# Residue changes in an antibody Fv modelled against a FeoA family protein

The target was a FeoA family protein from Eubacteriales, or possibly one domain of it; the family is associated with bacterial ferrous iron uptake. The modelled site spanned helices, strands and loops, mixing nonpolar surface with charged side chains. All structures and effects described here were computed, and none was measured experimentally.

Target sequence: MTLDSVKRGQRVKILSIPDDMIRTQAIRFGIAEGAVVTCREIVPAGPVVISLHNQEIAIGRKLAKNIMVEAVVSSPEKALPDKIE

Starting Fv: VH: EVQLVESGPALVKPTQTLTLTCSFSGFSLSSPGIALSWIRQPPGKALEWLALILDLKRPDYITYSSSLKTRLTISKDTSKSQVVLTMTNMDPVDTATYYCARVRLDDDGAPTGMDLWGRGTLVTVSS VL: QPVLTQPPSASGTPGQRVTISCSGSSSNFENLYISWYQQVPGTAPKLLIYGNNKRPSGVPDRFSGSKSATSASLAISGLQSEDEADYYCAASDAFIVTDTVFGGGTKLTVL

Residues are numbered sequentially along each chain. The prefixes H: and L: mark the binder's heavy and light chains, and unprefixed residues belong to the target. Initially, CDR-H2 lay against the strands bearing Arg40, Glu41, Val49 and Glu56 to Ala58. CDR-H3 met Arg61, Lys62 and Lys65, while CDR-L3 reached from Gln25, Arg28 and Phe29 to the stretch between Ala58 and Leu63. Each candidate was made from the best design so far, termed the parent.

(1) H:Gly109→Arg replaced a CDR-H3 glycine that only grazed Gly46, Pro47 and Gly60. In the model, the change rendered the binder less sticky toward the target. The arginine lay along Ala45 to Pro47 and hydrogen-bonded to the Ala45 backbone, but contacts of H:Leu56 with Glu41 and L:Ala94 with Lys62 were lost. Accommodating the long side chain may have shifted the other loops.

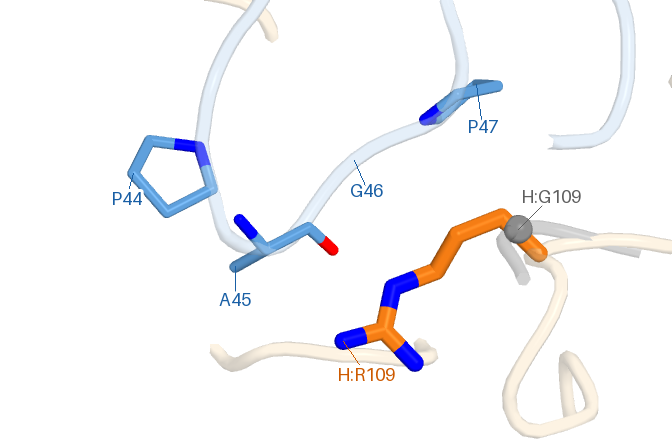
H:Gly109→Arg beside Pro44 to Pro47, with the old side chain in gray, the new one in orange and target residues in blue. These views use one predicted model apiece and draw its polar contacts as dashes; a bond that most other predictions lack is treated as absent in the text.

(2) H:Leu56→Ile and L:Val97→Ile altered a CDR-H2 leucine resting on Glu41 and Val49 and a CDR-L3 valine touching Pro47 and Ala58. Binding was predicted to become neither stronger nor weaker. Both isoleucines kept these contacts, including the main-chain hydrogen bond from L:97 to Ala58, as might be expected of similar aliphatic residues.

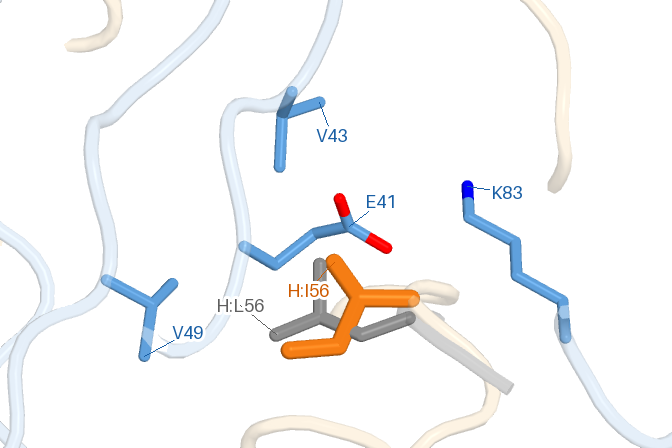
H:Leu56→Ile with Glu41, Val43, Val49 and Lys83.

(3) This candidate combined H:Asp108→Tyr in CDR-H3 with L:Asp93→Glu and L:Ile96→Asp in CDR-L3. H:Asp108 had contacted Arg61, Lys62 and Lys65, L:Asp93 had formed a salt bridge with Arg28, and L:Ile96 had rested on Phe29 and Ile59. The computed verdict was strongly unfavorable. No reliable pose emerged, so the cause remained uncertain; placing a carboxylate against nonpolar residues and removing one from a basic patch were both plausible costs.

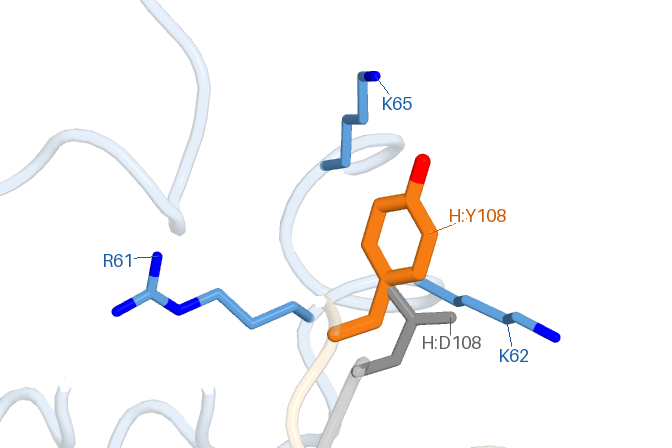
H:Asp108→Tyr with Arg61, Lys62 and Lys65.

(4) L:Ile96→Val shortened the side chain facing Phe29 and Ile59. It made the modelled binder stickier, and this candidate became the parent. Valine touched the same residues, so the contacts did not explain the gain.

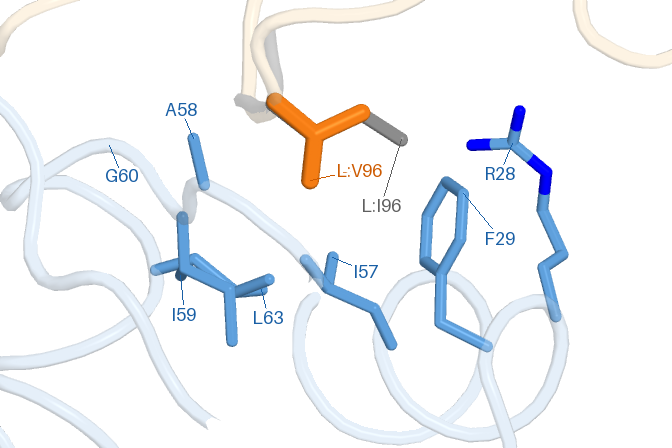
L:Ile96→Val amid Arg28, Phe29, Ile57 to Gly60 and Leu63.

(5) H:Asp55→Pro and H:Arg58→Phe were made together in CDR-H2, where the aspartate had no steady target contact and the arginine sat near the like-charged Arg8. The predicted effect was stronger binding, and both were carried forward. H:Phe58 formed a backbone hydrogen bond to Arg40, and H:Lys57 gained one to Glu41. Reduced repulsion or a loop stiffened by proline could have helped, but the two were not separated.

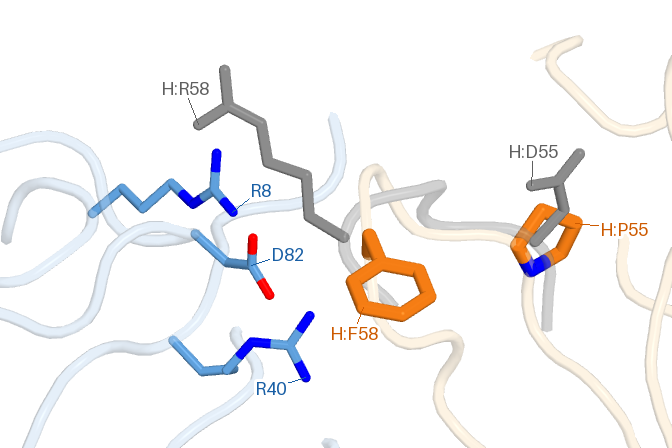
H:Arg58→Phe and H:Asp55→Pro with Arg8, Arg40 and Asp82.

(6) L:Ala94→Glu changed a CDR-L3 residue whose backbone hydrogen-bonded to Lys62. Its computed effect on binding was neutral, and the parent was retained. A salt bridge to Lys62 replaced the hydrogen bond, while H:Pro59 stopped packing against Arg40. The ion pair may merely have offset these losses.

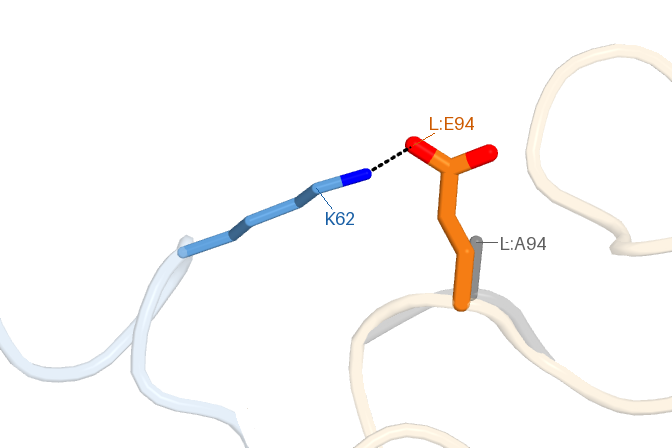
L:Ala94→Glu beside Lys62.

(7) H:Leu56→Phe and H:Leu105→Tyr enlarged the leucine on Glu41 and Val49 and a CDR-H3 leucine that brushed Pro47. Together they left the binder far less sticky in the model. The phenylalanine met Glu41 and Val43, and the tyrosine covered Gly46 and Pro47. Despite gains elsewhere, H:Lys57 lost its bond to Glu41 and H:Asp108 its packing against Arg61 and Lys62, suggesting that one or both rings displaced the loops.

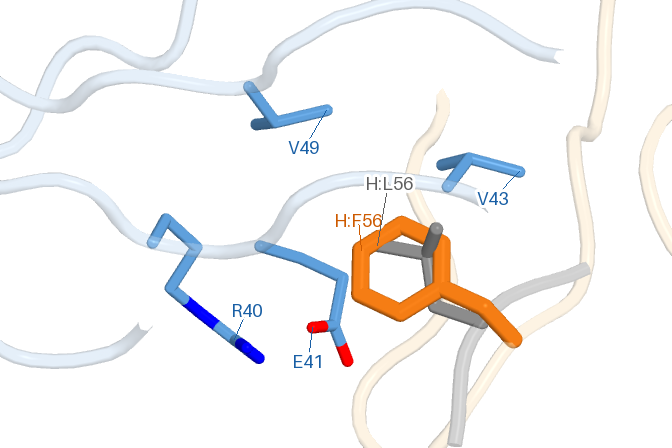
H:Leu56→Phe with Arg40, Glu41, Val43 and Val49.

(8) H:Leu56→Asp, H:Phe58→Gln and L:Tyr33→Val replaced the leucine on Glu41 and Val49, the phenylalanine bonded through its backbone to Arg40, and a CDR-L1 tyrosine hydrogen-bonded to Lys62. Binding was expected to become much weaker. The aspartate lay near the like-charged Glu41, the glutamine made a backbone bond to Arg8, and the valine had no lasting contact. H:Lys57 and L:Ala94 also lost their hydrogen bonds. Repulsion and a looser hold on Lys62 may both have contributed.

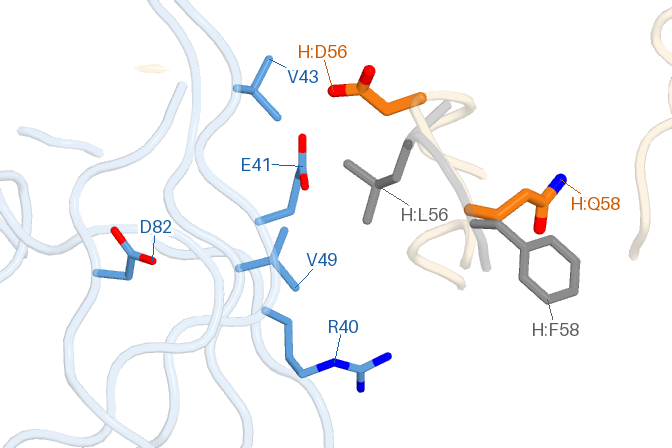
H:Leu56→Asp and H:Phe58→Gln with Arg40, Glu41, Val43, Val49 and Asp82.

(9) H:Pro59→Leu removed a CDR-H2 proline that packed against Arg40 and made a backbone hydrogen bond to it. The prediction was favorable, giving a new parent. Leucine reached both Arg40 and Val49, and it and H:Phe58 formed backbone bonds to Glu41, while H:Leu56 moved from Val49 to Val43. A longer nonpolar side chain and a freer backbone probably fitted the loop better to the strands.

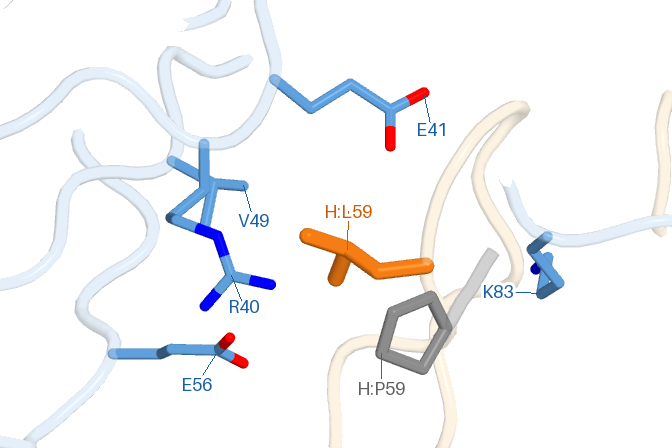
H:Pro59→Leu with Arg40, Glu41, Val49, Glu56 and Lys83.

(10) L:Val96→Ile restored the original residue where valine now touched only Phe29. The modelled binder was no more or less sticky, so valine stayed. Isoleucine contacted Phe29 and Leu63. The earlier advantage of valine may therefore have depended on the rest of the interface.

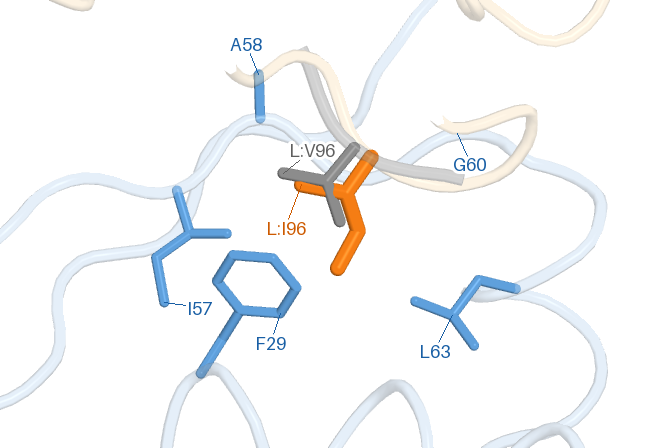
L:Val96→Ile with Phe29, Ile57, Ala58, Gly60 and Leu63.

(11) H:Phe58→Arg was combined with H:Ala110→Val in CDR-H3 and L:Asp99→Glu in CDR-L3. The phenylalanine had lain against Arg8 and Glu41, whereas the other two lacked steady contacts. Predicted binding became stronger, and all three passed into the parent. The arginine, although again near Arg8, now formed a salt bridge with Asp82; the valine grazed Gly60 and the glutamate remained free. H:Leu54 also gained contact with Pro47. The remodelled loop may have suited arginine better than before, but no single change could be credited.

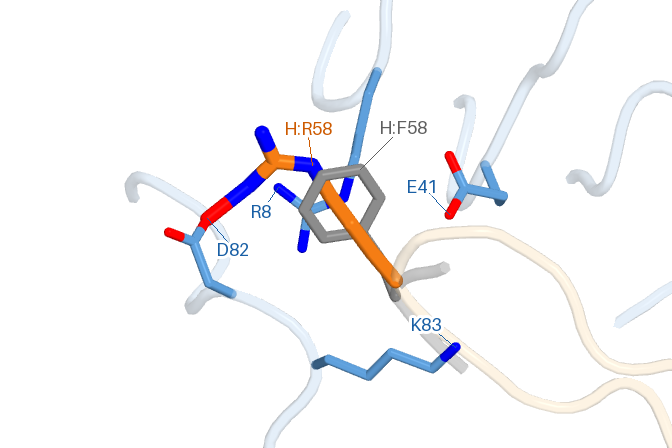
H:Phe58→Arg with Arg8, Glu41, Asp82 and Lys83.

(12) H:Tyr61→Gln replaced a CDR-H2 tyrosine that covered Val49 and Glu56 to Ala58 and hydrogen-bonded to the backbones of Glu56 and Ala58. The computed call was neutral, and tyrosine was kept. Glutamine touched only Ala58. New packing of H:Leu56 on Pro47 and L:Asp93 on Phe29 may have compensated, although the contacts explained this tolerance poorly.

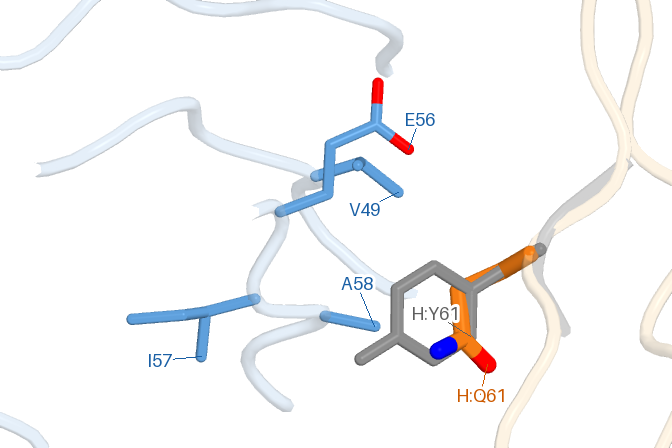
H:Tyr61→Gln with Val49 and Glu56 to Ala58.

(13) H:Asp108→Asn neutralized a residue that lay against Arg61 and Lys62 and shared a main-chain hydrogen bond with Arg61. Predicted stickiness was about the same, and the parent stood. Asparagine kept those contacts and added a bond to the Lys62 backbone, while H:Lys57 lost its bond to Glu41. Shape and backbone pairing apparently mattered more here than charge.

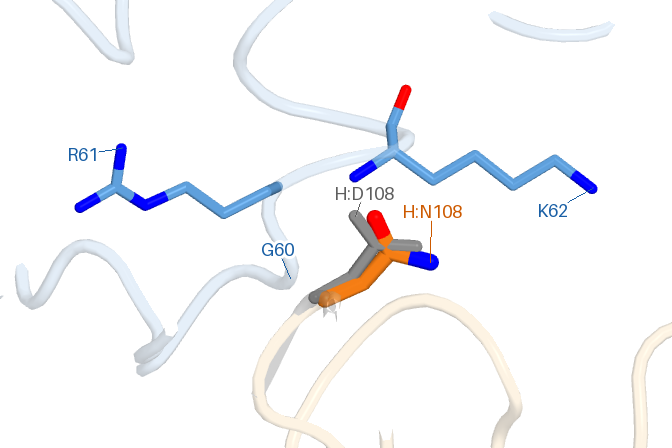
H:Asp108→Asn with Gly60, Arg61 and Lys62.

(14) H:Leu56→Ala trimmed a side chain that by then touched only Glu41. Binding was expected to be neither stronger nor weaker, and the change was not retained. Alanine still reached Glu41, and H:Leu54 gained contact with Val43, although H:Leu59 lost its packing. The bulk of leucine thus seemed dispensable at H:56 in this parent.

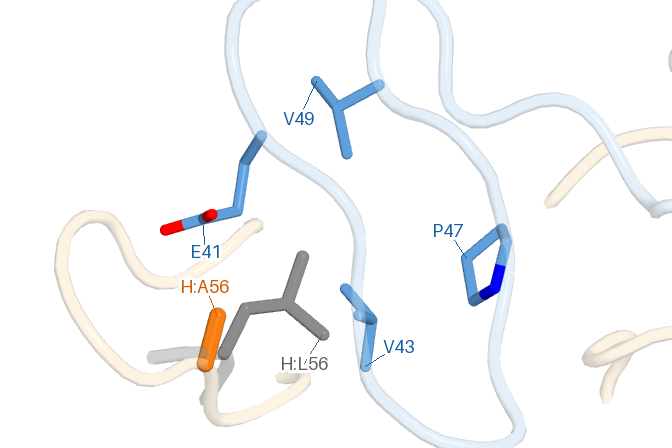
H:Leu56→Ala with Glu41, Val43, Pro47 and Val49.

(15) H:Gly109→Glu, H:Val110→Ala and, in CDR-L1, L:Asn28→Gln altered residues in glancing contact with, respectively, Ala45 to Pro47, Gly60, and Gln25 and Arg28. The predicted effect on binding was unfavorable. Neither new heavy-chain residue held a steady contact, and the glutamine only brushed Gln25. Contacts shifted elsewhere, with H:Leu54 leaving Pro47 and H:Tyr61 leaving Val49. Loss of the glycine may have been costly, as in candidate 1, though it was not isolated here.

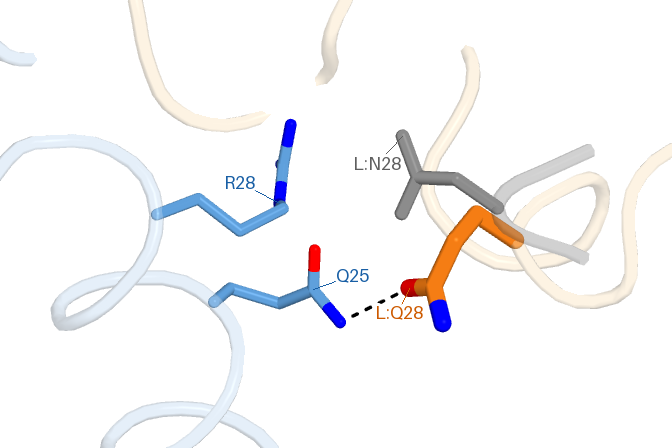
L:Asn28→Gln with Gln25 and Arg28.

Candidate 11 was the best overall, with a confidently modelled interface and far better predicted binding than the starting Fv. It carried H:Asp55→Pro, H:Pro59→Leu, H:Ala110→Val, L:Ile96→Val and L:Asp99→Glu, with H:58 having returned to arginine.

Final Fv: VH: EVQLVESGPALVKPTQTLTLTCSFSGFSLSSPGIALSWIRQPPGKALEWLALILPLKRLDYITYSSSLKTRLTISKDTSKSQVVLTMTNMDPVDTATYYCARVRLDDDGVPTGMDLWGRGTLVTVSS VL: QPVLTQPPSASGTPGQRVTISCSGSSSNFENLYISWYQQVPGTAPKLLIYGNNKRPSGVPDRFSGSKSATSASLAISGLQSEDEADYYCAASDAFVVTETVFGGGTKLTVL

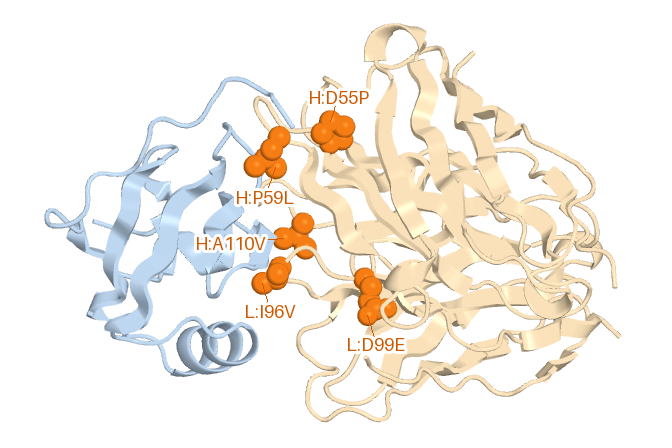
The final complex, with the target in pale blue, the binder in pale orange and side chains differing from the start as orange spheres.

The predictions favored a binder that combined backbone hydrogen bonds with moderately sized nonpolar side chains. In CDR-H2, this meant leucine rather than proline at H:59, backbone bonds from H:57 and H:58 to Glu41, and a small or medium aliphatic residue at H:56. Phenylalanine and arginine at H:58 each appeared in improved candidates, and H:61 accepted tyrosine or glutamine. In CDR-H3, the models favored glycine at H:109 and either aspartate or asparagine at H:108, paired with the Arg61 backbone. In CDR-L3, valine or isoleucine suited L:96 against Phe29, with valine preferred in one context, and L:97 against Ala58. L:Phe95 on Gln25, Lys62 and Leu63 and L:Asp93 opposite Arg28 persisted, although neither was tested alone. The predictions argued against arginine at H:109 and, on the weaker evidence of combined changes, against glutamate there, aspartate at H:56 or L:96, aromatic rings at H:56, H:105 or H:108, and loss of L:Tyr33.